Scientist: The target is the 3-octaprenyl-4-hydroxybenzoate carboxy-lyase-like C-terminal domain-containing protein from Pseudomonadota.

Target sequence: MAVVSIKKQYAGHAKRVMFGIWSFLRQFMYTKFIIVVDDDIDVRDWKEVVWAIATRVDPVRDTLLVENTPIDYLDFASPVSGLGGKMGLDATNKWPGEAQREWGTPIVMDAAVKAKVDGMWGELGL

Starting minibinder: HRLVREVELENQSMAEVVELAFDRAYDEFGEDIKPLPLIRDTDDELVIWLYTNNGEIEIVISADGSTIRIYRN

Folding the sequences together gives this model.
Amino acid sequence: MAVVSIKKQYAGHAKRVMFGIWSFLRQFMYTKFIIVVDDDIDVRDWKEVVWAIATRVDPVRDTLLVENTPIDYLDFASPVSGLGGKMGLDATNKWPGEAQREWGTPIVMDAAVKAKVDGMWGELGL
Amino acid sequence: HRLVREVELENQSMAEVVELAFDRAYDEFGEDIKPLPLIRDTDDELVIWLYTNNGEIEIVISADGSTIRIYRN
Repeated sequence: MAVVSIKKQYAGHAKRVMFGIWSFLRQFMYTKFIIVVDDDIDVRDWKEVVWAIATRVDPVRDTLLVENTPIDYLDFASPVSGLGGKMGLDATNKWPGEAQREWGTPIVMDAAVKAKVDGMWGELGL
Repeated sequence: HRLVREVELENQSMAEVVELAFDRAYDEFGEDIKPLPLIRDTDDELVIWLYTNNGEIEIVISADGSTIRIYRN
């Protein structure tokens, strides 16, 4: 699985990144999952990544599923040896043309929100 | 944060530079790199974090693709 933060520059940028990684980077040939987030997300902090998924993703709109892709033949989760599905998740803020409704003020995890989310994780024991 | 390797390049695509950066990271740290790369793409640099049993590896590629720096954090 790979998590990628980008400085988003156009509608559909996250999907272009997914296709670029899968098609042109041999180290990602067997990578089943790619999550793309905006540059306001620290990819090294899983609580921030989960926050971006929870607040910025519509599962139907923002999920890319592709079948019959190259998978490591030692990956027993694959439906057949050497072939399986890949999933891309666009967890970026949506731009005009990417959403049917107007995207409001960009969702940004500021320092105060991050501190509250981190405290909530500690209280939940997760 | 320790610089382990530095490479200077000319006239390479970013895809070729990233593939070379991974090759150099595997040369230095072997095959214990976990399958969970974390990537930050910025105007100035592309940063890749890789994880091993012995800690974090940081790969820094300049935005023009001219330099690769590999650190052990």

Colleague: All structures and binding outcomes here are computed predictions, not measurements.

Scientist: What does P35R+P37K do to the binder?

Colleague: It is predicted to bind far worse. In the parent, binder P35 and P37 make backbone hydrogen bonds with target M1 and V3, and P37 rests against target A2 and F28. The variant has no reliable pose, so a poor fit for long, charged side chains is only a guess.

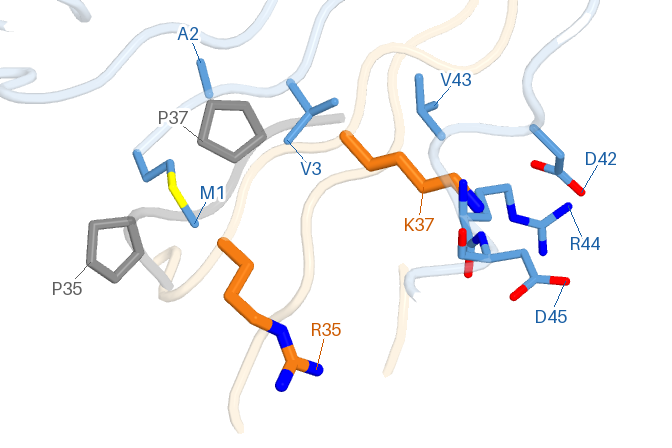
P35R+P37K overlaid on the parent's pose near target M1, A2 and V3, with old side chains gray, new ones orange and target residues blue. Dashes in these pictures mark polar contacts in a single prediction; the text follows the consensus of the predictions, so the two can differ.

Scientist: How about F22Y+L38F+I39A?

Colleague: That ranks far lower. Binder Y22 still meets target Q27 and F28, and F38 adds target W46. A39 keeps its backbone bonds to the target strand but no longer reaches F28. Losing that hydrophobic contact may be costly, though the trial doesn't isolate it.

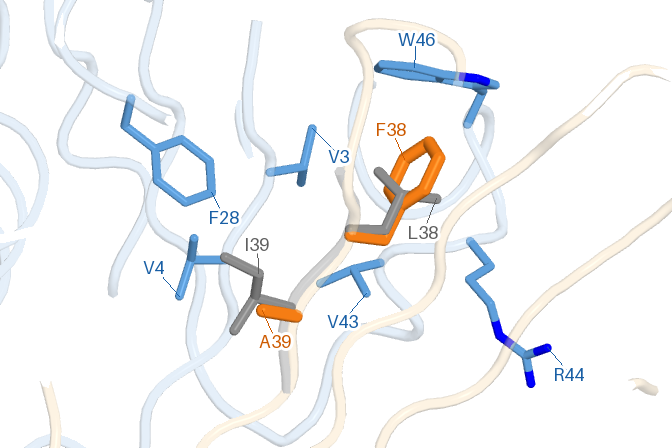
L38F+I39A with target V3, V4, F28, V43, R44 and W46.

Scientist: And E19L+L36E?

Colleague: Predicted affinity is far lower, and no dependable pose emerges. Leucine cannot reproduce binder E19's salt bridge with target R26, while glutamate puts a charge where L36 lies against target M1 and W46. Either could be responsible.

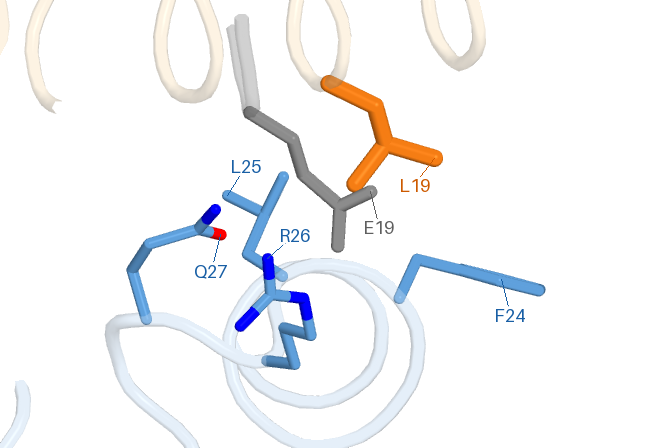
E19L beside target F24, L25, R26 and Q27.

Scientist: What happens with F22W+L38Y+D43N?

Colleague: It is predicted to bind much worse. The larger aromatics at binder positions 22 and 38 find no new partners. N43 still touches target K7, but lacks the charge for D43's salt bridge, and binder E19 loses its hydrogen bond to the target R26 backbone. These polar losses may contribute.

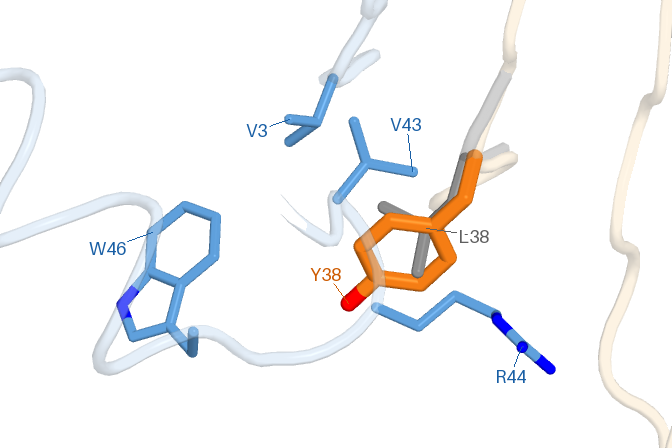
L38Y among target V3, V43, R44 and W46.

Scientist: What about E19N+P37A+D41I?

Colleague: This ranks higher and becomes the parent. Binder N19 gives up the salt bridge with target R26 and contacts with L25 and Q27, but still bonds to R26's backbone. A37 leaves target A2, stays against F28 and adds a backbone bond to M1, plausibly because alanine has the amide hydrogen that proline lacks. I41 keeps the backbone bond to target S5 and adds hydrophobic contact with V4. Their separate contributions are unknown.

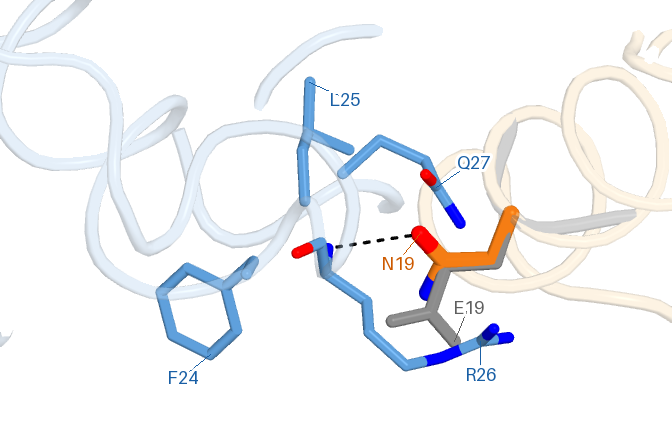
E19N near target F24, L25, R26 and Q27, with the old binder overlaid on the new pose.

Scientist: How does A15L+P35F fare?

Colleague: Predicted affinity is lower. Binder residue 15 trades target F24 for L124, and N19 loses its hydrogen bond to the target R26 backbone. F35 keeps the backbone bond to target M1. The bulkier leucine may nudge the binder's helix.

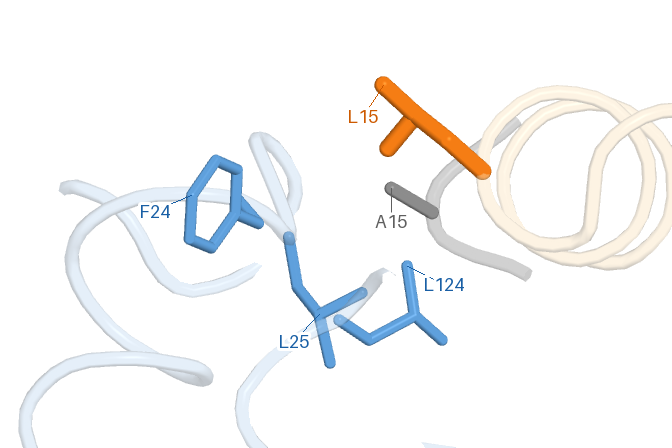
A15L with target F24, L25 and L124.

Scientist: And R24L+E45D?

Colleague: It is predicted to bind better, so both replacements carry forward. Neither binder position touches the target consistently, before or after. Binder N19 gains a hydrogen bond to the target F24 backbone, but the contacts don't show how the replacements would cause that.

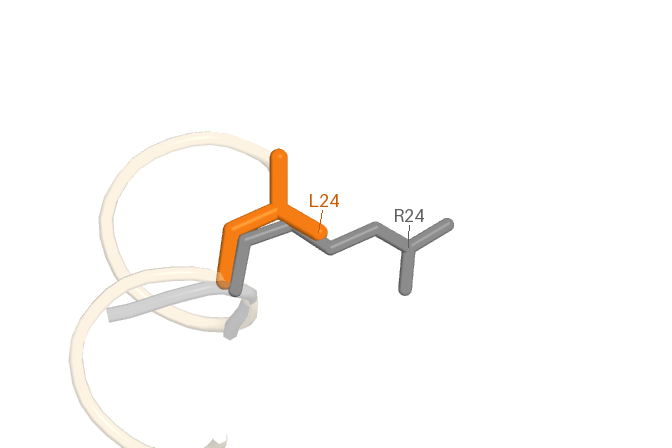
R24L, with no target residue close enough to draw.

Scientist: What does L36Y+I39V give?

Colleague: It ranks lower. Binder Y36 loses target W46, V39 loses target F28, and N19 loses its bond to target F24. Binder M14 and I41 gain contact with target W121, apparently without compensating. As with alanine, a shorter side chain at 39 fails to reach F28, suggesting that length matters there.

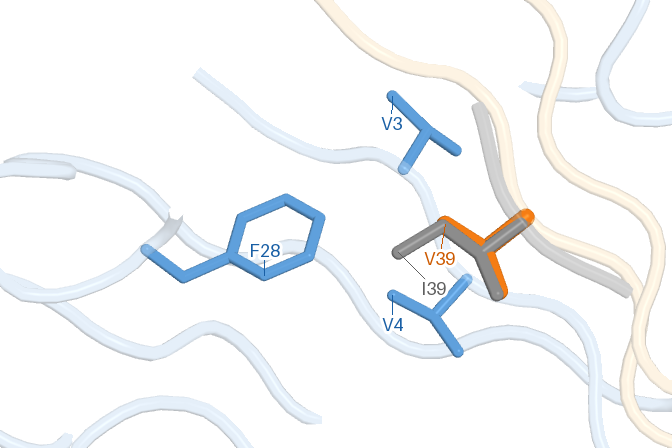
I39V near target V3, V4 and F28, with the old binder overlaid on the new pose.

Scientist: How about A15E+E31D+L46I?

Colleague: Predicted affinity is about the same, and the parent stays. Binder E15 settles against target F24, which alanine only grazes, and N19 picks up target L25. Positions 31 and 46 make no lasting target contact in either design.

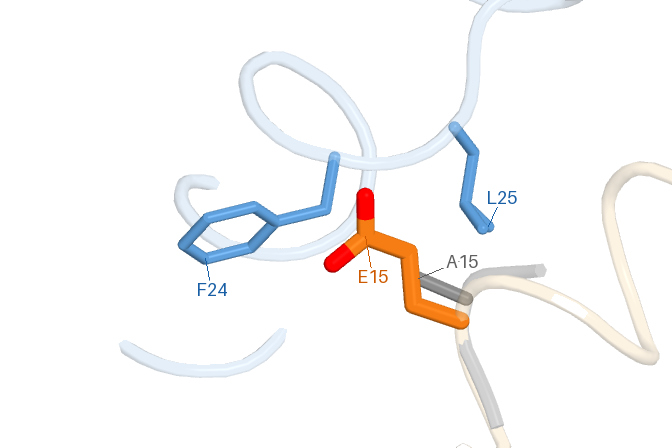
A15E beside target F24 and L25.

Scientist: And Y26A+R40L+I41T?

Colleague: That is predicted to bind far worse. Binder A26 loses the tyrosine's contact with target Q27. L40 takes over I41's contacts with target V4 and S5, leaving T41 brushing K7, while binder P35 and A37 lose their backbone bonds to the target. This looks like a strand slipping out of register.

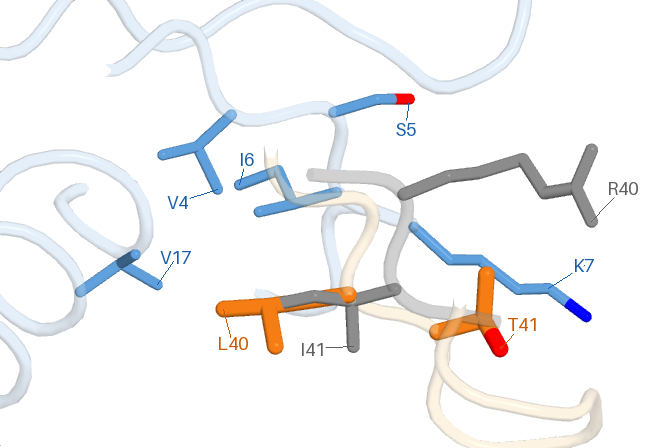
R40L+I41T with target V4, S5, I6 and K7.

Scientist: What comes of A15E+F22L?

Colleague: Predicted affinity is higher, making this the new parent. Binder E15 now lies against target F24 and L124, and L22 keeps phenylalanine's partners, target Q27 and F28. Binder N19 adds contact with target L25, and D23 hydrogen-bonds to Q27. Since A15E brings no gain in its earlier combination, the smaller leucine may help the helix settle, alone or together with E15.

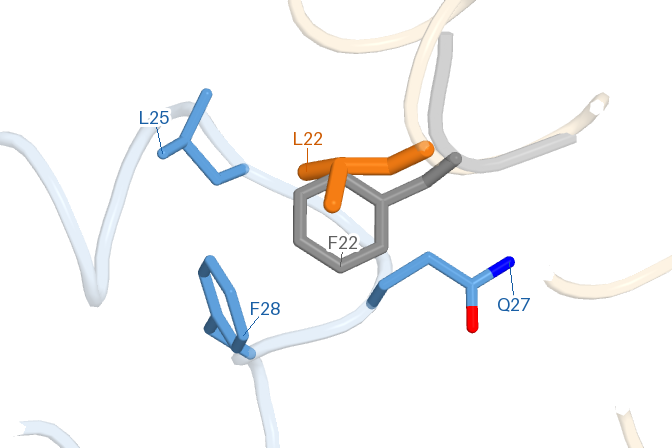
F22L near target L25, Q27 and F28, with the old binder overlaid on the new pose.

Scientist: What about E31D+L46I on this parent?

Colleague: It ranks about level and isn't kept. Binder I46 loses leucine's contact with target W121, L22 gains target L25, and position 31 stays out of the interface. The contact from 46 seems dispensable, or is offset.

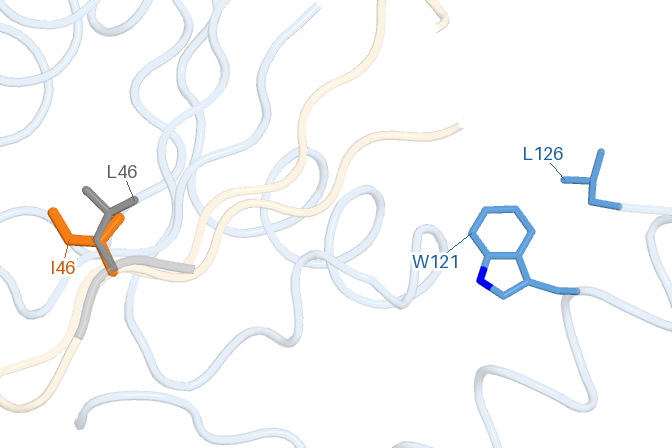
L46I with target W121 and L126.

Scientist: How does M14V+P35Y+L38G do?

Colleague: It ranks far lower. Binder V14 loses methionine's reach to target M120, W121 and L124. Glycine at 38 removes the side chain that nestles against target V3, V43 and R44, and it generally destabilizes strands. Y35 retains the backbone bond to target M1, so the truncations are the likelier causes.

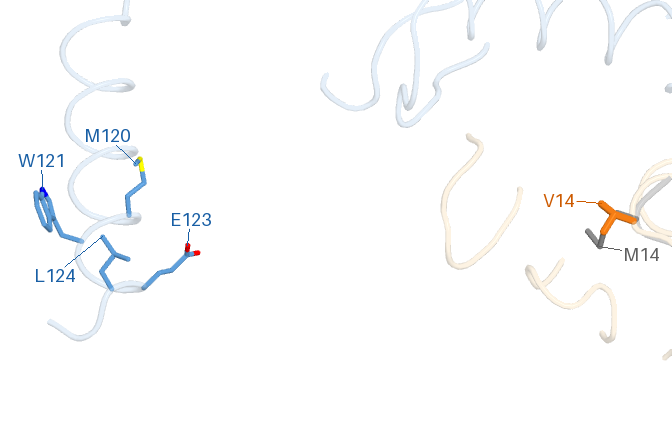
M14V with target M120, W121, E123 and L124.

Scientist: And E15Q+L22F+Y51R?

Colleague: It is predicted to bind worse. Binder Q15 bonds to the target F24 backbone but leaves L124, and R51 loses tyrosine's faint touch on target R44. F22 keeps the same partners, yet N19 loses target L25 and its bonds to the F24 and R26 backbones. That fits a preference for leucine at 22, although Q15 might also compete with N19.

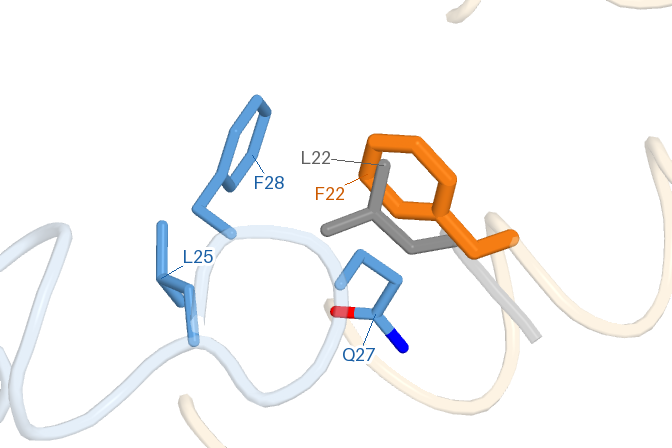
L22F beside target L25, Q27 and F28.

Scientist: What does S13T+D44E+T67L change?

Colleague: Predicted affinity hardly moves, so the parent remains. Binder T13 just skims target E123, and positions 44 and 67 have no stable target contact before or after.

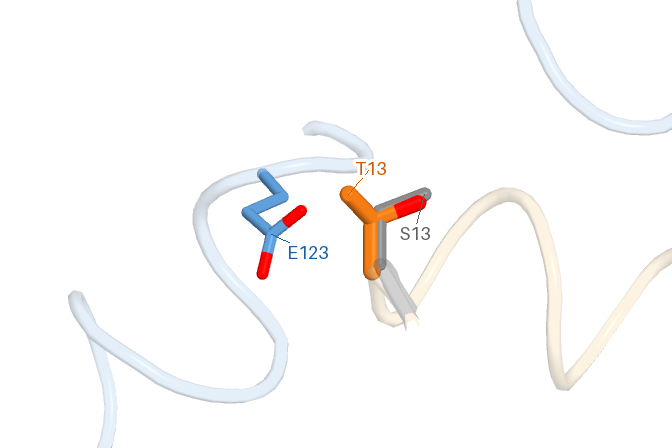
S13T near target E123.

Scientist: How about I39L+R40Q?

Colleague: It ranks alongside the parent and isn't adopted. Unlike alanine or valine, leucine at binder position 39 reaches both target V4 and F28, supporting the idea that length matters. Q40, like arginine, only grazes target S5. Binder M14 gains a backbone hydrogen bond to target E123 without evident benefit.

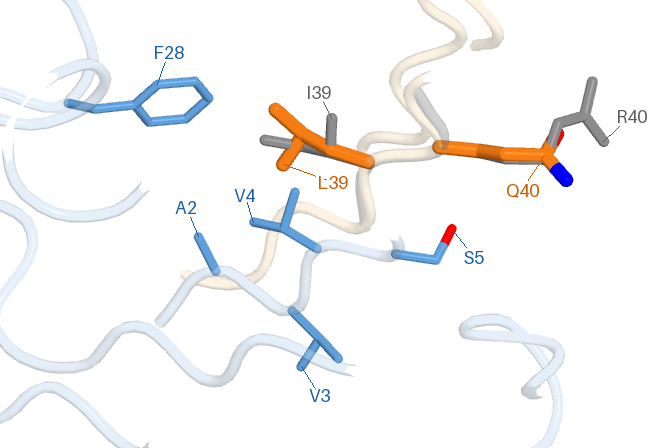
I39L+R40Q with target V3, V4, S5 and F28.

Scientist: And S13T+V18I+R72K?

Colleague: It is predicted to bind about equally well, leaving the parent in place. Binder I18 covers target L25 and L124 as valine does, so the extra carbon seems tolerated. T13 again brushes target E123, and position 72 stays outside the interface.

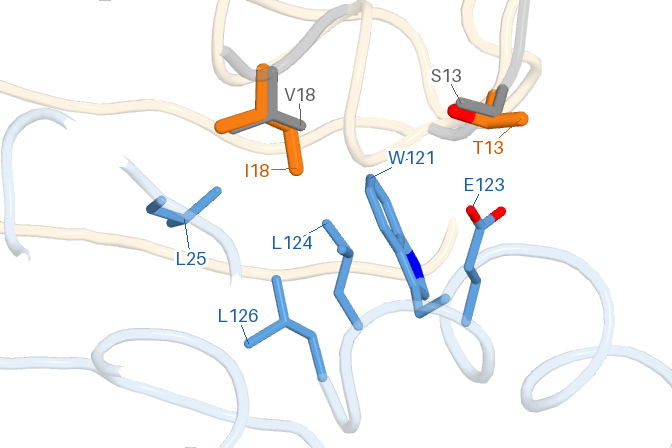
S13T+V18I with target L25, E123 and L124.

Scientist: What happens with R40L+D64E?

Colleague: Predicted affinity is far lower, with no trustworthy pose. In the parent, binder R40 and D64 only lightly touch target S5 and M120, respectively, which explains little. R40L also appears in the variant whose strand seems to slip, so leucine there may encourage a competing register, but it is never tried alone.

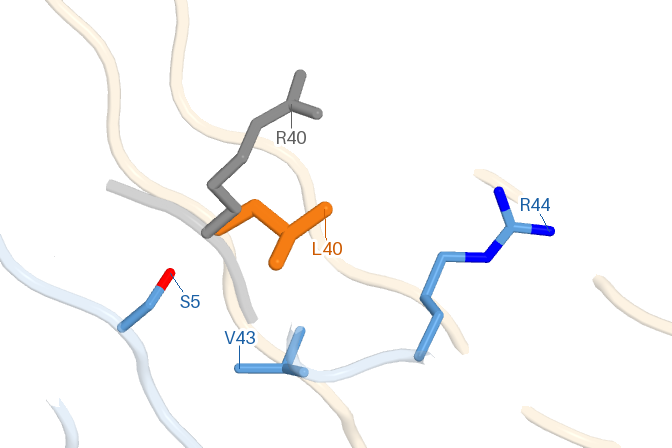
R40L overlaid on the parent's pose near target S5, V43 and R44.

Scientist: Which design is best overall?

Colleague: The one carrying A15E+E19N+F22L+R24L+P37A+D41I+E45D. It ranks far higher than the start, and its interface is confidently predicted.

Final sequence: HRLVREVELENQSMEEVVNLALDLAYDEFGEDIKPLALIRITDDDLVIWLYTNNGEIEIVISADGSTIRIYRN

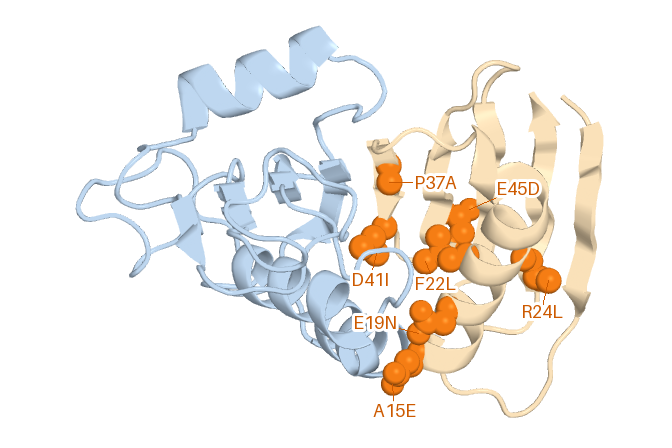
The final complex, with the target pale blue, the binder pale orange and side chains that differ from the start as orange spheres.

Scientist: So what does this target want from a binder?

Colleague: The predictions favor a binder strand whose backbone, from positions 35 to 41, pairs with target M1, V3 and S5, backed by hydrophobic side chains. Alanine suits 37. Leucine suits 36, against target M1, and 38, against V3, V43 and R44. Position 39 takes isoleucine or leucine to reach target F28, and isoleucine at 41 meets target V4, W121 and L126.

On the binder's helix, they favor a long nonpolar M14 against target M120, W121 and L124, E15 against target F24, valine or isoleucine at 18, and leucine at 22 beside target F28. N19 supplies an amide that bonds to the target loop's backbone. Acidic binder residues D23, D43 and E56 pair with target R26, K7 and R44, respectively.

They disfavor variants that shorten 14, 38 or 39, put leucine at 40, add charges at 35 to 37, or place larger aromatics at both 22 and 38. Because the replacements come in groups, each single-position preference remains an inference.